Designing an antibody against a DUF2442 domain-containing protein

Our target is a DUF2442 domain-containing protein from the Terrabacteria group, and the sequence may cover just one domain of it. The site brings together its N-terminal loop, a mix of strands and loops, and helical segments, including one near the C-terminus.

Here is the target: MEYLPCVVQALAGDDFTVYAYFSDGSVRRADIKPLIEQGGVFAQLSDEDFFSSRLTVMNGAVAWDVAGNHDETSCVDLDPWNMYETCECVADPLAEDAA

And here is the starting antibody Fv: VH: DVQLQESGPSLVKPSQTLSLTCSVTGDSISRGIWSWIRKFPGNRLEYMGYVNYLGNTYYNPSLKSRISITRDTSKNQYYLDLNSVTTEDTATYYCANYSYGYWGQGTLVTVSA VL: DIVLTQSPATLSVTPGNSVSLSCRASQSVLMSLHWYQQKSHESPRLLIKYISELESGIPSRFSGSGSGTDFTLSINSVETEDFGMYFCQQRIIRPATFGGGTKLEIK

Predicted complex (target, then binder):
Amino acid sequence: MEYLPCVVQALAGDDFTVYAYFSDGSVRRADIKPLIEQGGVFAQLSDEDFFSSRLTVMNGAVAWDVAGNHDETSCVDLDPWNMYETCECVADPLAEDAA
Amino acid sequence: DVQLQESGPSLVKPSQTLSLTCSVTGDSISRGIWSWIRKFPGNRLEYMGYVNYLGNTYYNPSLKSRISITRDTSKNQYYLDLNSVTTEDTATYYCANYSYGYWGQGTLVTVSA
Amino acid sequence: DIVLTQSPATLSVTPGNSVSLSCRASQSVLMSLHWYQQKSHESPRLLIKYISELESGIPSRFSGSGSGTDFTLSINSVETEDFGMYFCQQRIIRPATFGGGTKLEIK
């Protein structure tokens, strides 16, 4: 049976990048720019300051609290299974900063 | 190897709570993510939510405060409670693992006075 | 929510012929598009994940293609066991959503 760690922390990087920290200790990097550029629900994240300031974790997933009220029904979120399976596993960017 | 089986009443009255059980054999529900999906008359499928290996849940916003998914790892079962049902909740209910490689057989629940 | 529109709603085919089923998303789902088969009185069965990855045990006459918002499930030389419902699913954004389905039936 497949094991899926949940997201415990999300960190905004440069140029619409997200680092998702999973409960198994791994870190995934996702480039959100293609989703933003193709429109849809992600188009509202096209301002980099808004992208960074609304980024959070909700119910084990990377999410954007676009309404600013922590309402799950108003969030844009990414499926953690899709992220864990398809996004690049990377070194912890905060450990690199600490070096 | 992994088998899921839904059980519960086939008829529920409006305003009551629809309660279903998924019994899992061949794997432990203390690992992985365990979902509920329903199929309405007319073949529309709706993802309802899950419970994961930590006991955390995700619910479809369309079901908001009406839905509760719980588990009992000692029985290797997880559960769906859907409150305040109406005839629009008539559907075939499936349990499934999160990768959707394993599904239960489905159970038809009719909501009728 | 991301809406998936499947066409045609019903497809009649003589066994031995090939068919293509369409799924269109209301916005990009990148590669997170999956296909399920459901035969009468059975539960859904995963056929293809991530556009084109065939699940173990699925015959090679099934294939998937597409990108972004437009996706196709193809069945080369349809067999009688292939008749039933076919659903596409996106999993880029929660909640996962399904298309309305295409019924594949004998002509």

Numbering runs sequentially along each chain. Structures and binding effects are all computed estimates, with no experiment behind them.

At the start, the heavy chain lies against the target's N-terminus, while light CDR3 runs along target D77 and D79. Both chains touch target W81. We compare each variant with the running best.

We begin with heavy Y53F + light R91N, and the predicted effect is negative. Heavy Y53 hydrogen-bonds to target S23, and light R91 forms a salt bridge with target D79 while resting against W81. Phenylalanine lacks the hydroxyl and asparagine lacks the charge, so either loss could matter, but the variant has no reliable pose to check.

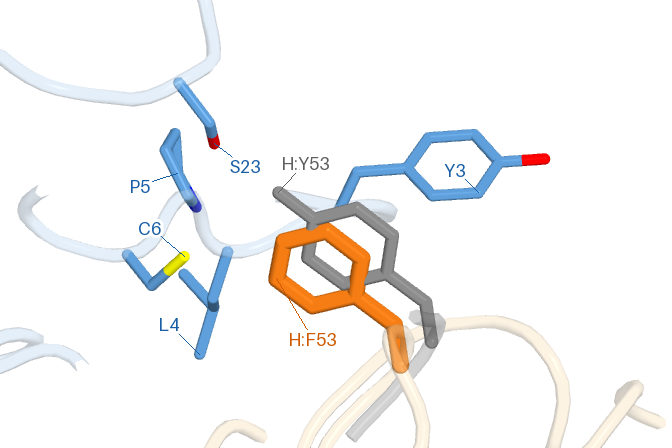
Heavy Y53F is shown near target Y3, L4, P5 and S23, with the old side chain gray, the new one orange and target residues blue. In every panel, a dashed line is a polar contact in that particular model; the discussion ignores those that don't recur across predictions.

With heavy I33T + light I93L, predicted affinity rises. In CDR3, light L93 sits against target V41 and F42, where isoleucine met F42 and D77, and neighboring light R94 gains a backbone-to-backbone hydrogen bond with target D77. Heavy T33 in CDR1 only grazes target E2 and L4, giving up firmer contact with L4. Leucine may fit the nonpolar patch better, though we cannot separate the mutations. Both enter the running best.

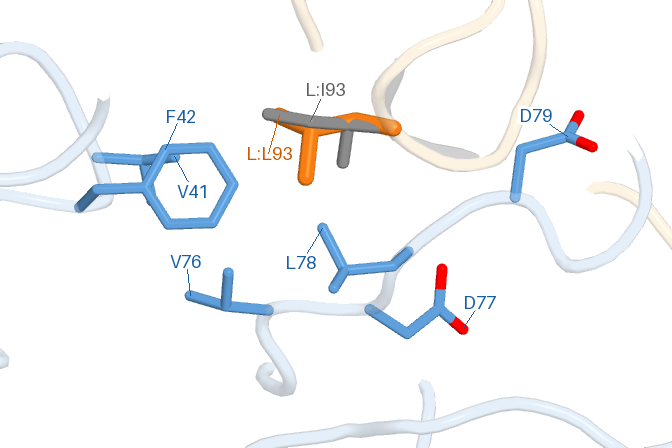
Light I93L is shown with target V41, F42 and D77.

Heavy N97K + heavy Y98P + light S32E is strongly disfavored by the calculation. No dependable complex emerges. Proline removes a CDR3 tyrosine that lies against target L4 and W81 and hydrogen-bonds to D79. Glutamate replaces the serine bonded to target N82, perhaps bringing unwelcome charge to an acidic surface. Heavy N97 had only brushed target M1 and E2.

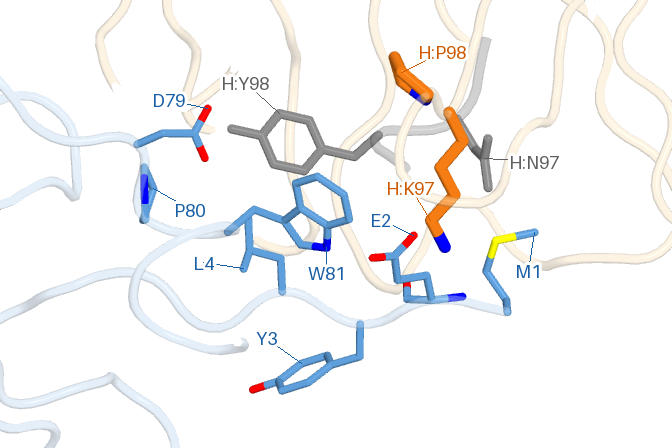
Heavy Y98P and N97K are overlaid on the earlier design's pose, near target E2, L4, D79 and W81.

For light Y50K + light R91N + light I92N, predicted affinity falls sharply. The pose is uncertain, so consider what is given up. Light Y50 in CDR2 hydrogen-bonds to target E85 and touches T86, light R91 pairs with target D79, and light I92 covers target L35, a nonpolar partner that probably suits asparagine poorly.

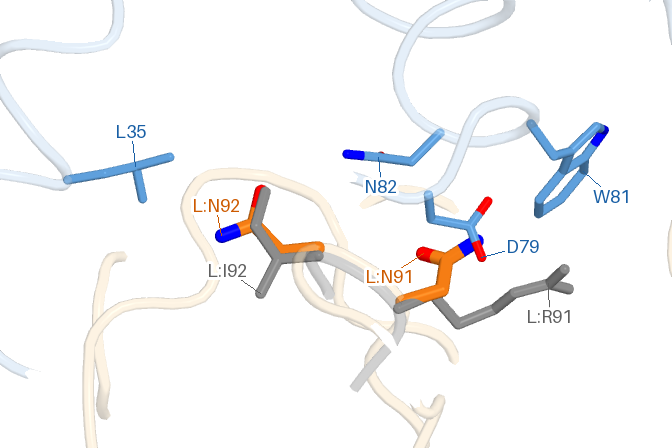
Light I92N and R91N appear with target L35, D79, W81 and N82.

Heavy Y98K + light L93W is predicted to be very harmful. Lysine might seem a match for target D79, but it offers no ring to set against L4 and W81. Tryptophan may be too bulky beside target V41 and F42. Without a trustworthy pose, both explanations remain guesses.

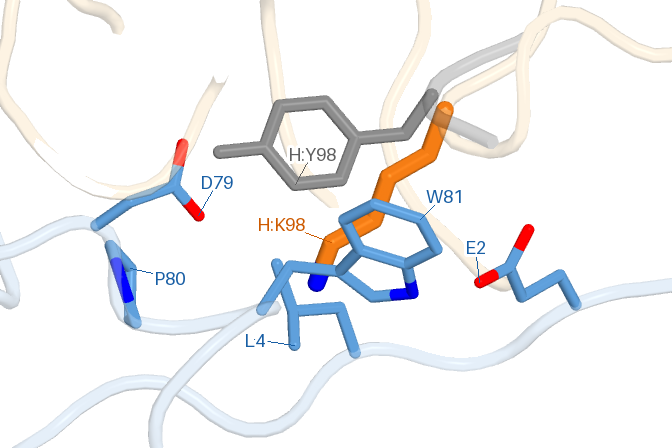
Heavy Y98K is overlaid on the earlier design's pose beside target L4, D79 and W81.

Next comes heavy Y98L + light R91V, with a strongly negative predicted effect. The model again cannot place the antibody with confidence. Both original side chains combine a polar bond to target D79 with contact to W81. Their replacements are purely nonpolar, which could leave that aspartate short of partners.

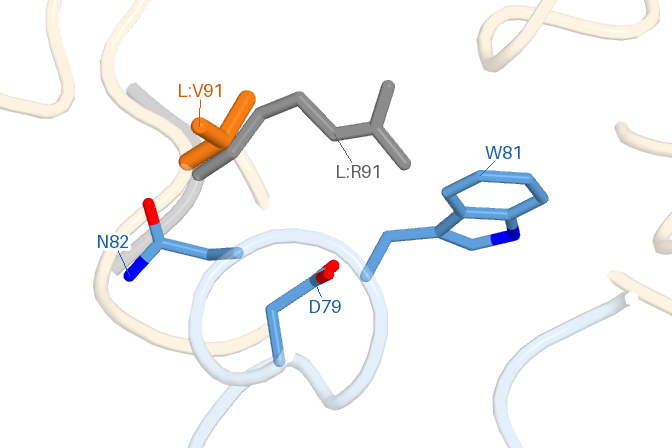
Light R91V is drawn with target D79, W81 and N82.

Heavy G32D + light S32T + light H34R brings a large fall in predicted affinity. Heavy G32 skims target E2 and Y3, so aspartate might crowd or repel E2. Light S32 bonds to target N82, and light H34 just reaches target W81, where arginine would need more room. No settled pose tells us which change matters.

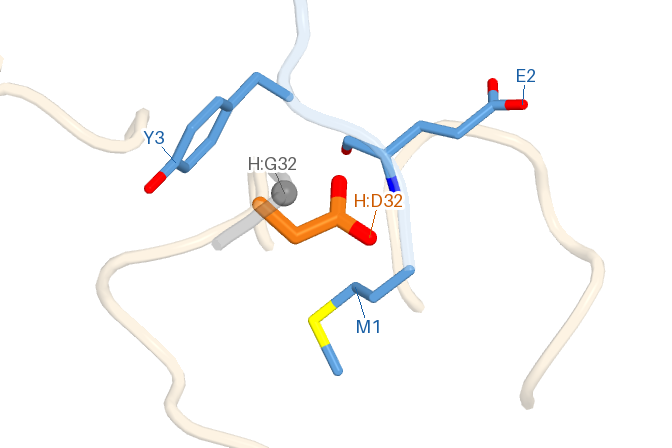
Heavy G32D is shown beside target M1, E2 and Y3.

The calculation disfavors heavy Y98S + heavy S99G. Here we can see the contacts thin out. Heavy S98 loses the hydrogen bond to target D79 and scarcely reaches L4 and W81, suggesting that a hydroxyl needs the tyrosine ring to position it. Heavy G99 loses serine's backbone and side-chain bonds to target E2, and light R94 lets go of the target N59 backbone.

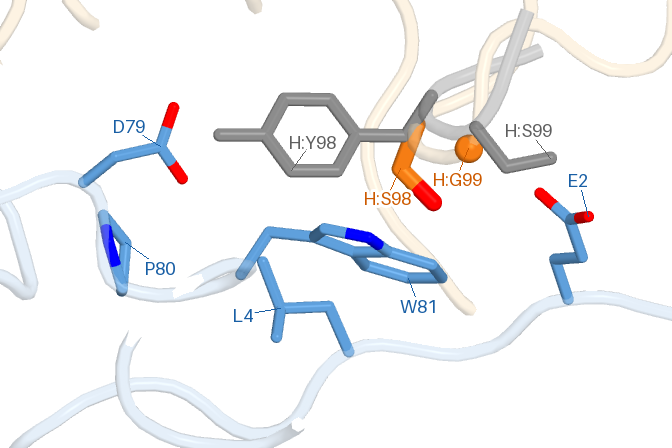
Heavy Y98S and S99G appear with target E2, L4, D79 and W81.

Heavy R31S + light I92L is predicted to be helpful. In CDR1, heavy S31 settles against target M1, which arginine hardly met, although heavy D27 loses its contact there. Light L92 keeps isoleucine's contact with target L35 and its backbone bond to D79. A smaller residue may accommodate the target's N-terminus better, but these modest shifts do not fully explain the gain. We carry both forward.

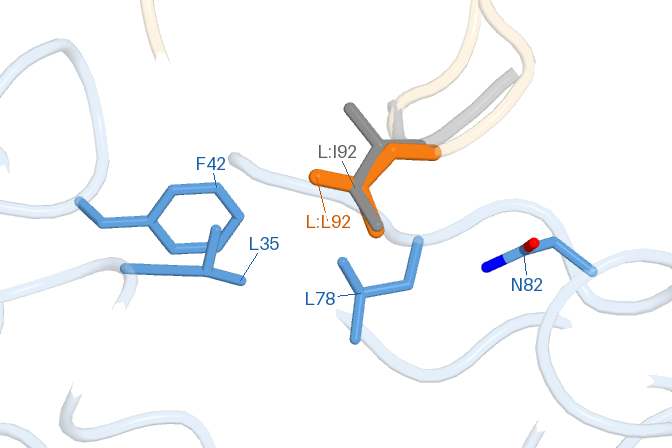
Light I92L is shown among target L35, F42, L78 and N82.

For heavy S31A + heavy N56I + heavy T57I, the predicted effect is positive. Heavy A31 stays against target M1, so that contact needs no hydroxyl. In CDR2, heavy I56 now leans on target N59, where asparagine had no stable partner, while heavy I57 remains as peripheral as threonine was. Light S28 loses contact with target Q38. The added surface at heavy 56 is a plausible contributor, and all three mutations join the running best.

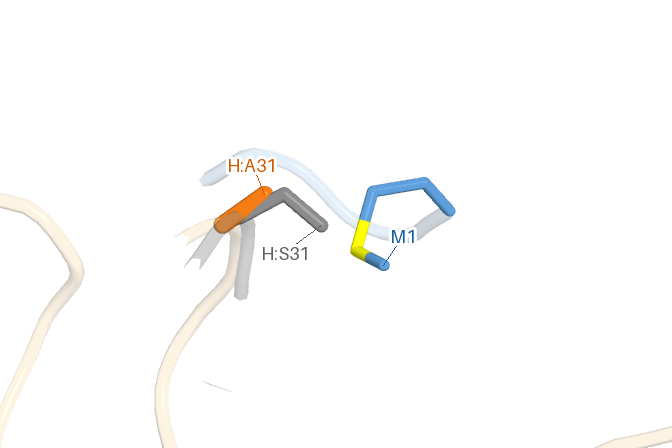
Heavy S31A is drawn next to target M1.

Light S32T + light Y50L makes predicted affinity fall steeply. Light T32 still touches target N82 but no longer hydrogen-bonds to it. Light L50 keeps target T86 and loses E85 altogether. A few contacts appear elsewhere, yet they apparently cannot replace the polar bonds to this helical stretch.

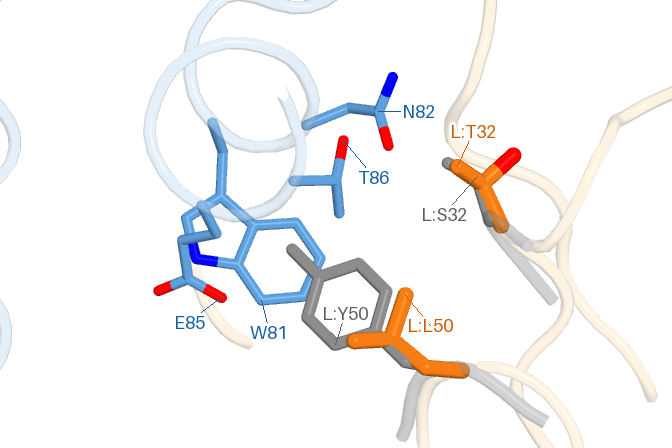
Light Y50L and S32T are shown with target W81, N82, E85 and T86.

Heavy Y50F + heavy Y53F + heavy I57L is heavily disfavored by the calculation. Heavy F53 stays against target Y3, but the tyrosine's hydrogen bonds to Y3 and S23 are gone. Heavy F50 loses faint contacts with target N59 and P80, while heavy L57 gains a backbone bond to N59. The missing hydroxyl at heavy 53 is the likeliest cause, though it is not isolated.

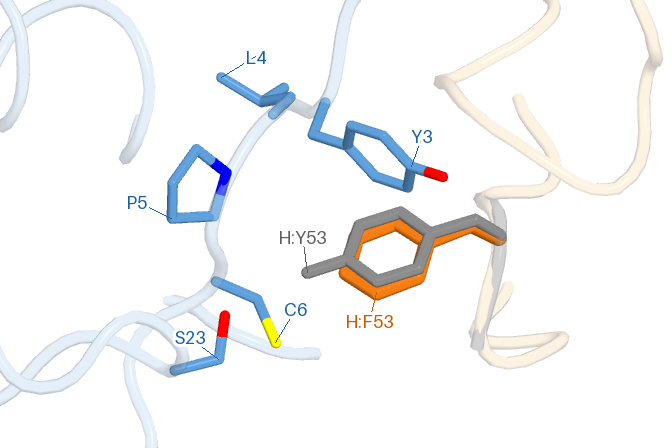
Heavy Y53F appears beside target Y3, P5 and S23.

With light M31F + light R91K, predicted affinity falls. Neither residue at light 31 makes lasting contact with the target. Light K91 keeps the positive charge, yet loses the salt bridge and only brushes target D79, W81 and N82. This suggests that arginine's reach and flat guanidinium group matter as well as its charge.

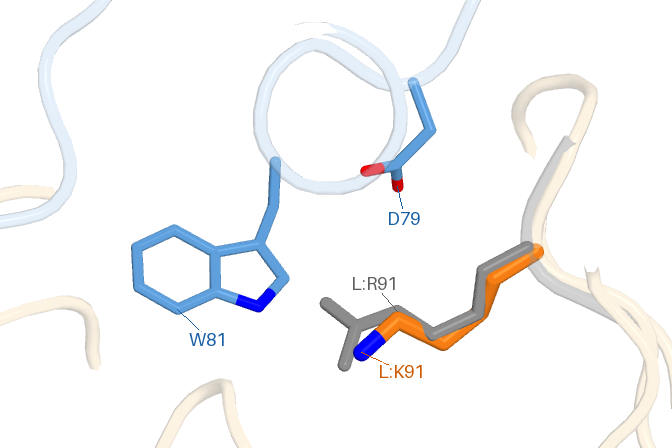
Light R91K is shown with target D79 and W81.

The predicted effect of heavy I57L + light Y50P + light R91H is strongly negative. Heavy L57 again bonds to target N59 through its backbone. Light H91 touches target W81 and hydrogen-bonds to D79, but makes no salt bridge. Light P50 retains target T86 while losing E85, and heavy N97 loses a bond to target E2. Weaker pairing with these acidic residues probably outweighs the contacts gained.

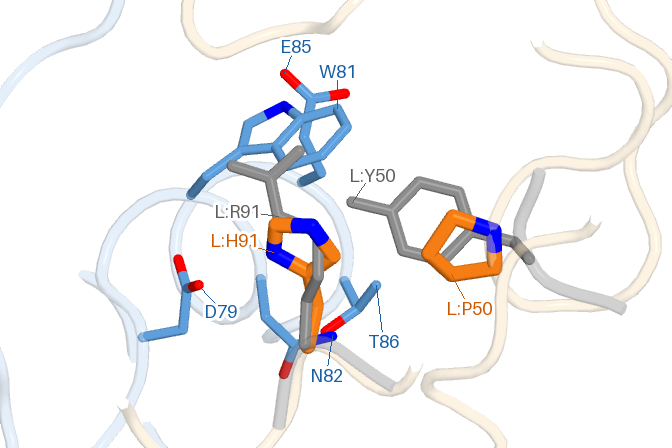
Light Y50P and R91H are drawn with target D79, W81, E85 and T86.

Heavy Y53R + light R91Q is predicted to be harmful. Heavy R53 finds no consistent partner, abandoning target Y3 and S23. Light Q91 reaches target D79, but a neutral amide cannot form the salt bridge, and contact with W81 disappears. Heavy K64 also loses its salt bridge to target E72.

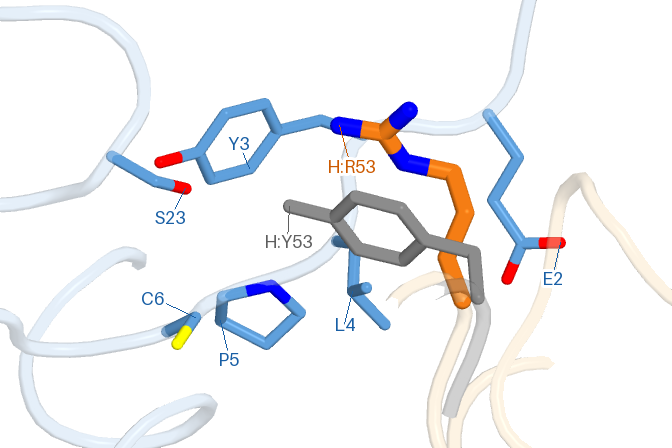
Heavy Y53R is shown near target E2, Y3 and S23.

For heavy T33V + light S32T, the predicted effect is negative. Heavy V33 makes firmer contact with target L4, but light T32 again trades the hydrogen bond to target N82 for simple contact, and light R91 slips off target W81. Threonine's extra methyl may keep its hydroxyl from pointing the right way, although valine could share the blame.

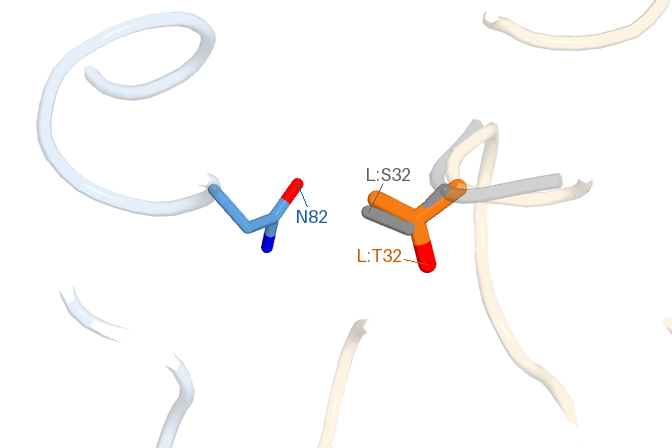
Light S32T is drawn beside target N82.

The best design overall carries heavy R31A + I33T + N56I + T57I and light I92L + I93L. Its predicted binding is far better than that of the start, and its interface is modeled with confidence.

Here is its sequence: VH: DVQLQESGPSLVKPSQTLSLTCSVTGDSISAGTWSWIRKFPGNRLEYMGYVNYLGIIYYNPSLKSRISITRDTSKNQYYLDLNSVTTEDTATYYCANYSYGYWGQGTLVTVSA VL: DIVLTQSPATLSVTPGNSVSLSCRASQSVLMSLHWYQQKSHESPRLLIKYISELESGIPSRFSGSGSGTDFTLSINSVETEDFGMYFCQQRLLRPATFGGGTKLEIK

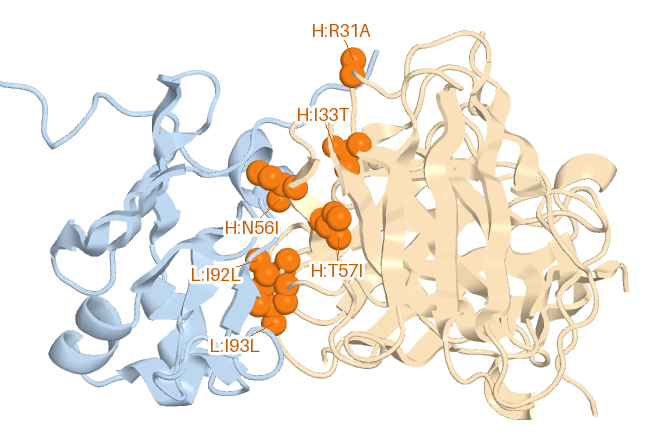
The whole final complex is shown with the target pale blue, the binder pale orange and side chains that differ from the start as orange spheres.

So what does this target want? Remembering that mutations always come in groups, the predictions favor arginine at light 91 and tyrosine at heavy 98, each engaging both target D79 and W81. Light R94, never varied, holds target D77. Around this center they favor keeping the hydroxyls: heavy Y53 for target Y3 and S23, heavy S99 for target E2, light Y50 for target E85, and light S32 for target N82.

The favored changes are mostly modest ones: leucines at light 92 and 93 against target L35 and F42, a small residue at heavy 31 against target M1, threonine at heavy 33, and isoleucines at heavy 56 and 57 near target N59. The predictions argue against trading polar bonds for nonpolar contact alone, and against assuming that a similar residue will do, whether lysine for light R91, phenylalanine for heavy Y53 or threonine for light S32.